Designing a nanobody against a DUF3606 domain-containing protein

The target is a DUF3606 domain-containing protein from Ferruginibacter: MSSEIKIKIPVKFDTINSNDLSELIWWSAHLGVGPEKLLSAIDHIGNSVQEVRKHIGLRNTEGNQKLR

The starting nanobody, numbered sequentially along its chain: QVQLVESGGGLVQAGDSLRLSCAASGRTDSIALIAWFRQAPGKEREFVAAILWSGRGAYYADSVRGRFTISKDNAKNTVNLRMNSLKSEDTAIYYCAALPESSGYLSSSDELFDYWGQGTQVTVSS

Predicted structure:
Amino acid sequence: MSSEIKIKIPVKFDTINSNDLSELIWWSAHLGVGPEKLLSAIDHIGNSVQEVRKHIGLRNTEGNQKLR
Amino acid sequence: QVQLVESGGGLVQAGDSLRLSCAASGRTDSIALIAWFRQAPGKEREFVAAILWSGRGAYYADSVRGRFTISKDNAKNTVNLRMNSLKSEDTAIYYCAALPESSGYLSSSDELFDYWGQGTQVTVSS
């Protein structure tokens, strides 16, 4: 049986709506971090995609950046 | 590997409350979040609620927001779904499912959740 949760492409690409589970999972996949780590980053630096990418990149030096 | 077992289903009257439990065992340190889904006869399975394994974030479908509460009991590795003000349309088989930390970050488009329980029946009579 397959899941029927549909991961939707975010409406805006400049901020992360962490209150939306679909968007949280989508950004977790595209930023290469798990949902818990993503939420921790947002708690520290806010929900700006640009700032979150910098925060994650500084910790991972080019890390596991996979766009899928 | 993770195993999930649901419990707490049953037959209740409209307006009643019911508490479902999802007990996780095995490699529970690899779980990112637990979600509840439900499937009514003749309908597709639908999302109900989810909680991060840490217990910090909870998410709800619009149809249950304000009536259902998801919570995690860290001491028992159990996620609970408290269902208040039950309606006949809540009648369904309820499943819990686990999203692992290392789900490939959506490299597969087929399924988000790798581990599923067997389901527990909730029947709400009017």
């Amino acid at each position: 049986m397959s899941s029927e949760i549909k991961i939707k492409i975010p409406v805006k690409f400049d901020t992360i709506n962490s209150n939306d589970l679909s968007e949280l999972i989508w950004w977790s996949a595209h930023l290469g971090v798990g949902p818990e780590k993503l939420l921790s980053a947002i708690d520290h630096i806010g929900n700006s995609v640009q700032e979150v990418r910098k925060h994650i990149g500084l910790r991972n030096t080019e890390g596991n950046q996979k766009l899928r | 590997q993770v195993q999930l077992v649901e419990s707490g289903g049953g037959l209740v009257q409209a307006g009643d409350s019911l508490r479902l439990s999802c007990a996780a065992s095995g490699r529970t340190d690899s779980i990112a979040l637990i979600a509840w889904f439900r499937q009514a006869p003749g309908k597709e399975r639908e999302f109900v609620a989810a909680i991060l394994w840490s217990g910090r974030g909870a998410y709800y479908a619009d149809s249950v927001r304000g009536r259902f509460t998801i919570s995690k009991d860290n001491a028992k590795n159990t996620v609970n779904l408290r269902m208040n003000s039950l309606k006949s349309e809540d009648t369904a088989i309820y499943y819990c499912a686990a999203l692992p930390e290392s789900s490939g970050y959506l490299s597969s488009s087929d399924e988000l959740f790798d581990y599923w329980g067997q389901g527990t029946q909730v029947t709400v009579s009017s």

All structures and binding effects here are computed predictions, not measurements.

The binder's Ser54, in CDR2, hydrogen-bonds to target Glu36. What is the net effect of Ser54Gly on binding?

Result: essentially none is predicted, and the starting design remains the baseline. Glycine bonds to Glu36 through its backbone, which may make the serine hydroxyl dispensable.

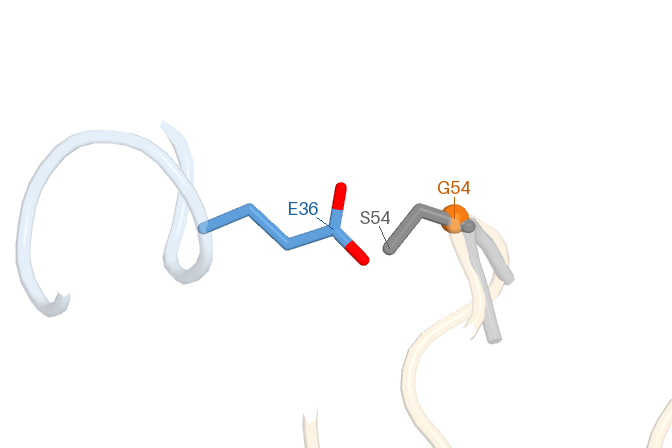
Ser54Gly beside target Glu36, with the old side chain in gray, the new residue in orange and the target in blue. Throughout, dashed lines are the polar contacts of just the one model drawn; some don't hold up in repeat predictions, and the text doesn't count them.

The binder's Leu52 rests against target Glu36 and Leu39, while Tyr105, in CDR3, grazes target Ala29. Do Leu52Arg and Tyr105Leu together weaken or strengthen the association?

Result: they strengthen it in the model, and both enter the baseline. Arg52 keeps the Leu39 contact and forms salt bridges with target Glu36 and Asp43, while Leu105 still only grazes Ala29. The binder also shifts, and its Glu101 gains hydrogen bonds to the backbone of target Glu36 and Lys37. Charge pairing is a plausible reason, though neither substitution is tested alone.

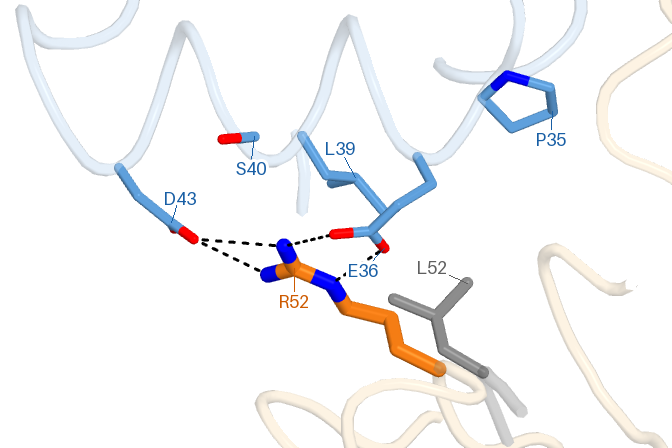
Leu52Arg with target Glu36, Leu39 and Asp43.

In CDR3, Ser102 has no lasting target contact, and Leu112 lies against target Ile7 and Ile25. Does binding rise after Ser102Gly and Leu112Phe?

Result: no, predicted binding falls sharply, and the pair is dropped. No reliable bound structure emerges. Phenylalanine may crowd the isoleucines, or glycine may loosen the loop.

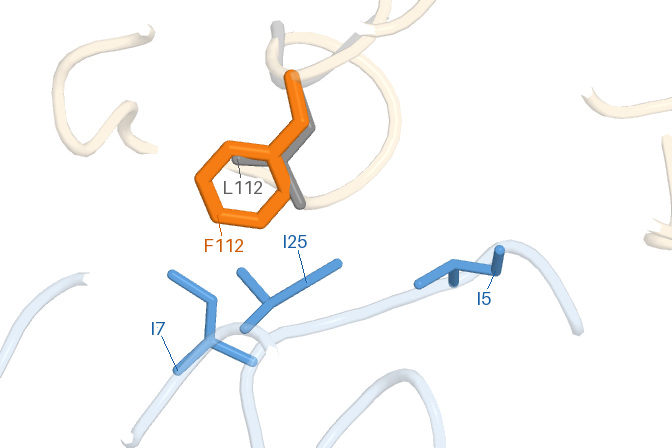
Leu112Phe overlaid on the earlier pose, with target Ile5, Ile7 and Ile25.

The binder's Arg52 bridges target Glu36 and Asp43, and Ser107 brushes target Ile7. Is the binder worse after Arg52Leu and Ser107Tyr?

Result: yes, it is predicted to bind worse, so the baseline stands. Tyr107 gains contact with target Ile25 and Ala29, but the salt bridges vanish, the binder shifts, and its Glu101 loses its hydrogen bonds to the target backbone. The added packing seems not to repay the lost polar interactions.

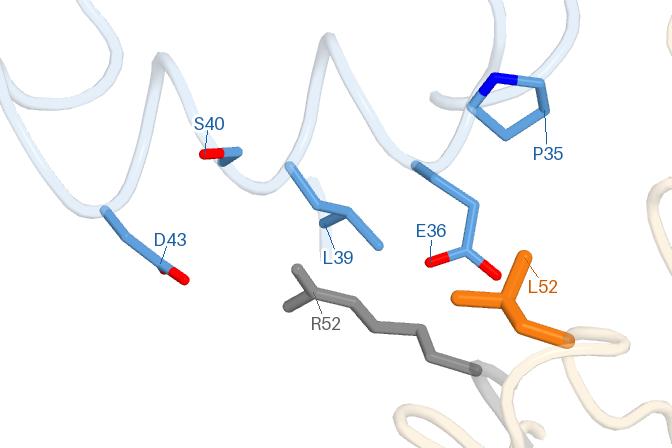
Arg52Leu with target Glu36, Leu39 and Asp43.

The binder's Glu101 sits against target Gly34, Pro35 and Glu36, hydrogen-bonding to the backbone of Glu36 and Lys37. Should we expect Glu101Ser to improve the binder?

Result: no, expect a steep decline, with no trustworthy pose. Glutamate stays, and this lone substitution shows its importance. Backbone NH groups at the start of a helix, as here, welcome a negative charge, and serine is probably too short and too neutral to serve.

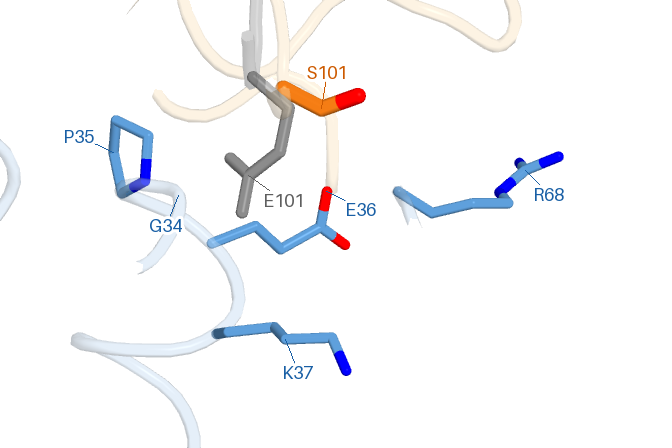
Glu101Ser with target Gly34, Pro35, Glu36 and Lys37.

In CDR3, Pro100 only skims target Pro35, as Ser107 does target Ile7. What is the net effect of Pro100Tyr and Ser107Glu?

Result: no real change in predicted binding, and neither is kept. Neither new side chain holds a target contact, so they probably have little to add.

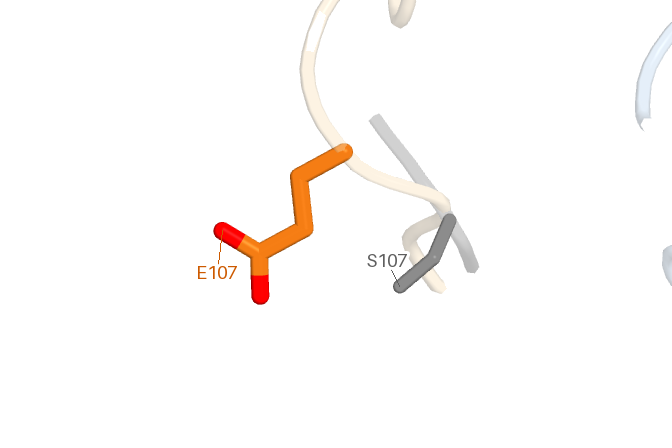
Ser107Glu, with no target residue near enough to draw.

The binder's Leu112 contacts target Ile7 and Ile25. Does Leu112Pro weaken or strengthen the association?

Result: it is predicted to strengthen it, and proline joins the baseline. Pro112 keeps Ile25 but gives up Ile7. Meanwhile the framework engages the target's N-terminus, with Phe37 meeting target Ser3, and Arg45 touching target Met1 and bonding to the Ser2 backbone. Proline's compact, rigid ring may shape CDR3 so that this tail can settle in.

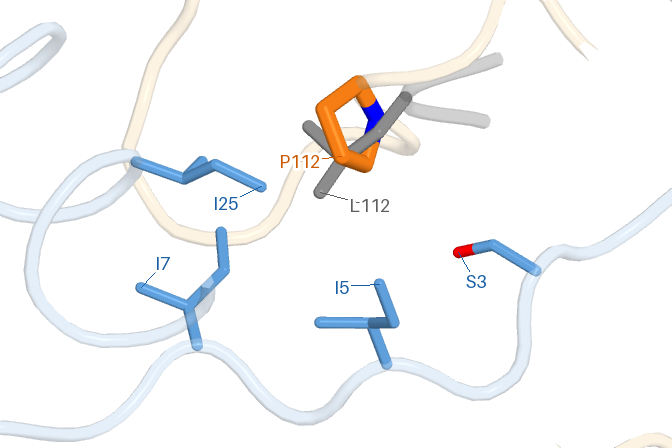
Leu112Pro with target Ser3, Ile5, Ile7 and Ile25.

The binder's Gly55 makes no consistent contact, and Gly104 hovers near target Ser28, Ala29 and Gly32 through Pro35. Does binding rise after Gly55Arg and Gly104Asn?

Result: yes, it rises in the model, and both carry forward. Arg55 leans on target Glu36, while Asn104 has no stable partner. The binder's Ser103 now meets target Gly32 and Val33, though its Arg56 loses a salt bridge to target Asp43. Replacing glycines may steady the loops, but the credit cannot be divided.

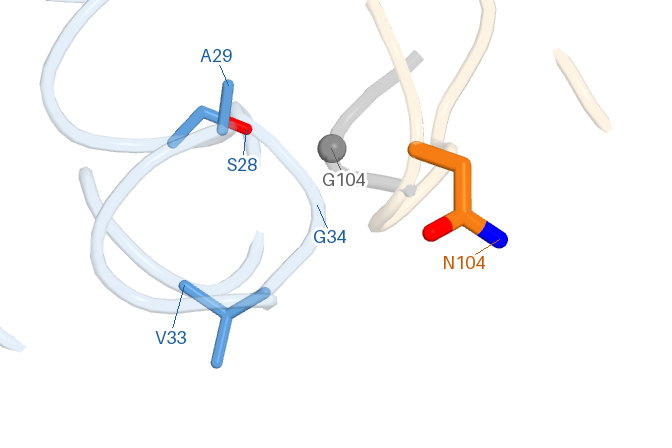
Gly104Asn with target Ser28, Ala29, Val33 and Gly34.

The binder's Leu105 now nestles against target Ile25 and Pro35, and Glu111 lies along target Ser2 and Ser3, hydrogen-bonding to the latter. Is the binder worse after Leu105Tyr and Glu111Arg?

Result: yes, predicted binding is worse, and both are discarded. Tyr105 only grazes target Ala29, and Arg111 scarcely reaches target Met1 and Ser2. Either the lost hydrophobic fit or the lost hydrogen bonds could be responsible.

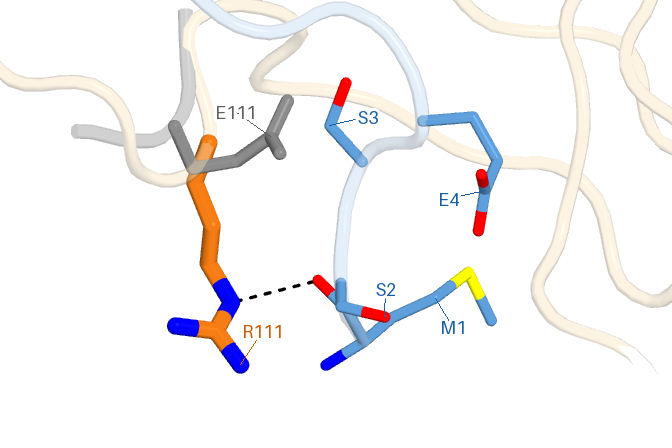
Glu111Arg with target Met1, Ser2, Ser3 and Glu4.

In CDR1, Ala32 touches target Pro35, while CDR3's Pro112 touches target Ile25. Should we expect improvement from Ala32Pro and Pro112Ile?

Result: no, expect a large decline, so the baseline holds. The model finds no dependable complex. Removing the helpful proline may contribute, but a new one could also distort CDR1.

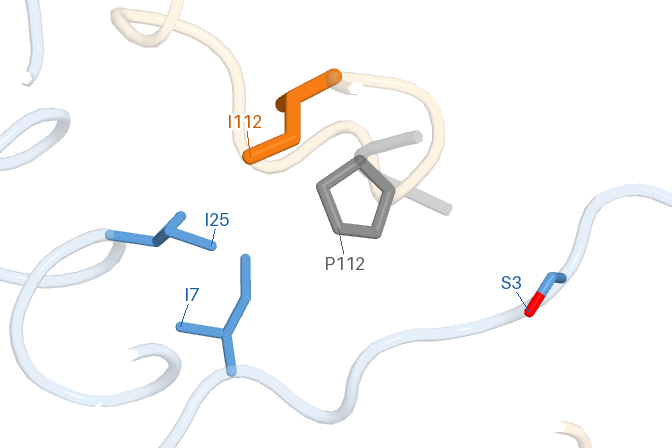
Pro112Ile with target Ser3, Ile7 and Ile25.

The binder's Glu101 bonds to the backbone of target Glu36 and Lys37, and Leu105 covers target Ile25 and Pro35. What is the net effect of Glu101Arg and Leu105Tyr?

Result: a large predicted loss, with no credible pose, and neither is retained. Arginine cannot accept those hydrogen bonds and would bring positive charge near Lys37. That fits the serine result, although the tyrosine may add to the damage.

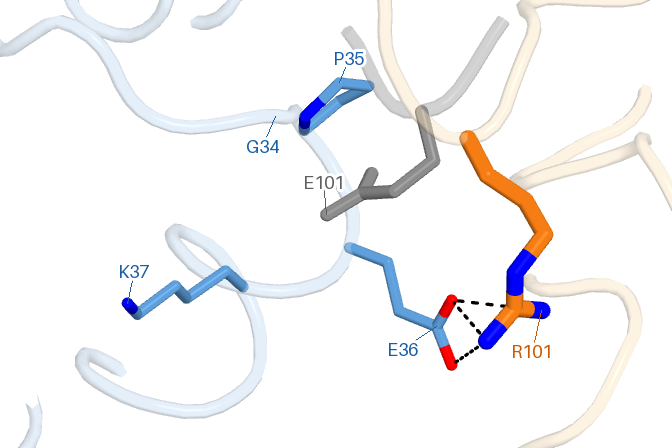
Glu101Arg with target Gly34, Pro35, Glu36 and Lys37.

The binder's Leu33 lightly touches target Leu21 and Pro35, and Ser103 sits against target Gly32 and Val33. Do Leu33Asn and Ser103Ile weaken or strengthen the association?

Result: they weaken it greatly in the prediction and are set aside. Without a reliable pose the cause is unclear. Asparagine may suit its hydrophobic surroundings poorly, or isoleucine may crowd the target loop.

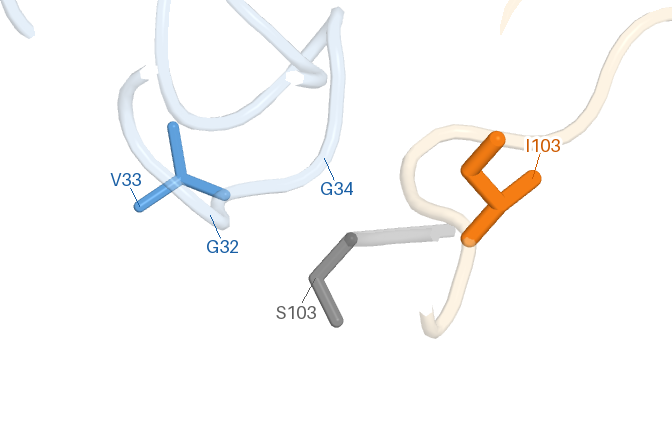
Ser103Ile overlaid on the earlier pose, with target Gly32, Val33 and Gly34.

The binder's Tyr59 touches target Asn19 and bonds to the target's Ser18 backbone, while Glu101 holds the backbone of target Glu36 and Lys37. Does binding rise after Tyr59Leu and Glu101Asp?

Result: yes, predicted binding rises, and this becomes the baseline. Leu59 gives up the hydrogen bond but contacts both Asn19 and target Leu21. Asp101 preserves the backbone bonds and adds a salt bridge to Lys37. The shorter acid may position its charge better, though the leucine's packing could matter as well.

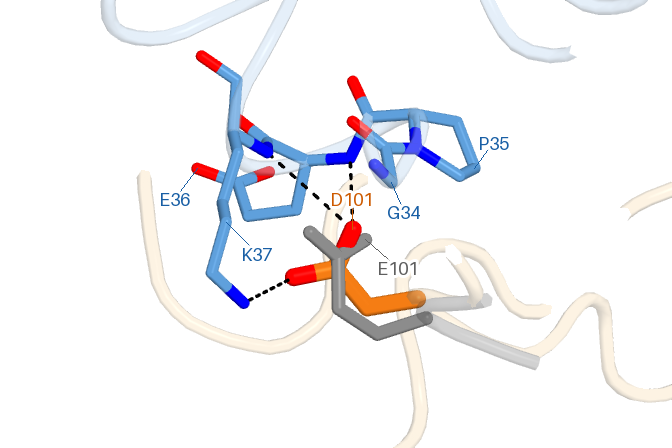
Glu101Asp with target Gly34, Pro35, Glu36 and Lys37.

The binder's Arg52 pairs with target Glu36 and Asp43, and Leu106 lies across target Ile7, Ile25 and Ala29. Is the binder worse after Arg52Asn and Leu106Pro?

Result: yes, it is predicted to bind far worse, and both are rejected. The binder shifts, and Asn52 bonds to the Glu36 backbone but makes neither salt bridge, while Pro106 loses Ile7. As with leucine at 52, the missing charge is a likely contributor.

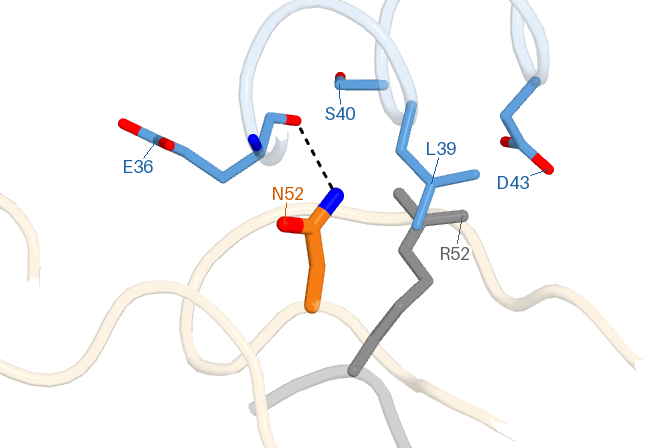
Arg52Asn with target Glu36, Leu39 and Asp43.

The binder's Ser102 is in slight contact with target Ser28 and Val33 through Pro35. Should we expect Ser102Arg to improve things?

Result: no, expect no meaningful change, and serine stays. Arginine skims the same residues and apparently finds no partner for its charge.

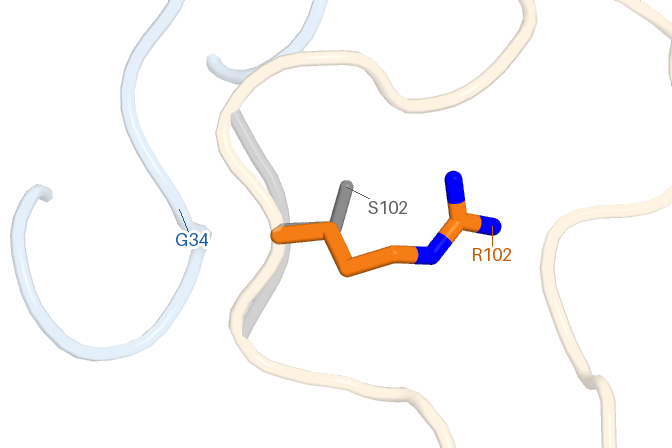
Ser102Arg near target Gly34.

The binder's Leu33 brushes target Leu21, Leu24 and Leu39, while Leu106 rests on target Ile7, Ile25 and Ala29. What is the net effect of Leu33Met and Leu106Pro?

Result: a net loss in predicted binding, leaving the baseline unchanged. Met33 remains peripheral, and Pro106 hardly reaches Ile25 and Ala29. Both variants with proline here lose Ile7, suggesting that leucine's reach matters, though neither isolates it.

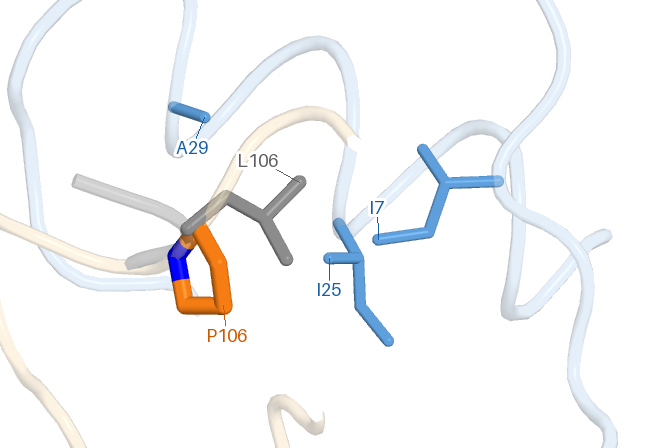
Leu106Pro with target Ile7, Ile25 and Ala29.

The best design carries Leu52Arg, Gly55Arg, Tyr59Leu, Glu101Asp, Gly104Asn, Tyr105Leu and Leu112Pro. It is predicted to bind far better than the start, with a confidently modelled interface.

Its sequence is: QVQLVESGGGLVQAGDSLRLSCAASGRTDSIALIAWFRQAPGKEREFVAAIRWSRRGALYADSVRGRFTISKDNAKNTVNLRMNSLKSEDTAIYYCAALPDSSNLLSSSDEPFDYWGQGTQVTVSS

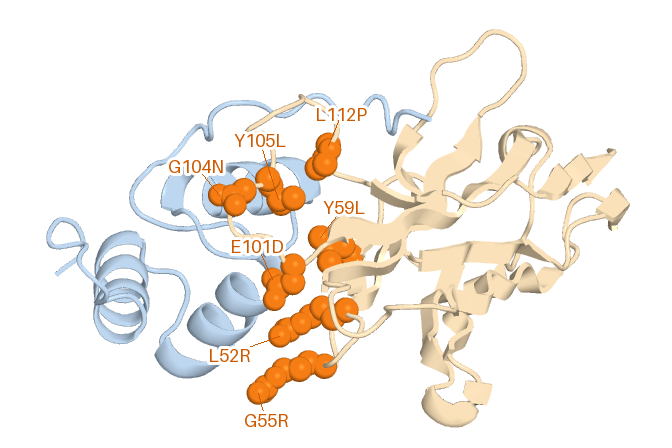
The final complex, with the target in pale blue, the binder in pale orange and the changed side chains as orange spheres.

Against this target, the predictions favor two charged anchors on the binder. One is an acid at 101, aspartate in the best design, holding the backbone of target Glu36 and Lys37. The other is arginine at 52, spanning target Glu36 and Asp43.

They also favor modest hydrophobic side chains: leucines at 59, 105 and 106 and proline at 112, which together cover target Ile5, Ile7, Leu21, Ile25, Ala29 and Pro35. The binder's Glu111, helped by framework Phe37, Arg45 and Trp116, secures the target's N-terminal tail.

The clearest thing to avoid is losing the acid at 101. Removing the charge at 52, reversing it at 111, or placing an aromatic at 105 or 112 or proline at 106 also looks unfavorable, though that evidence comes from paired substitutions. Glycine at 54 or arginine at 102 makes little predicted difference.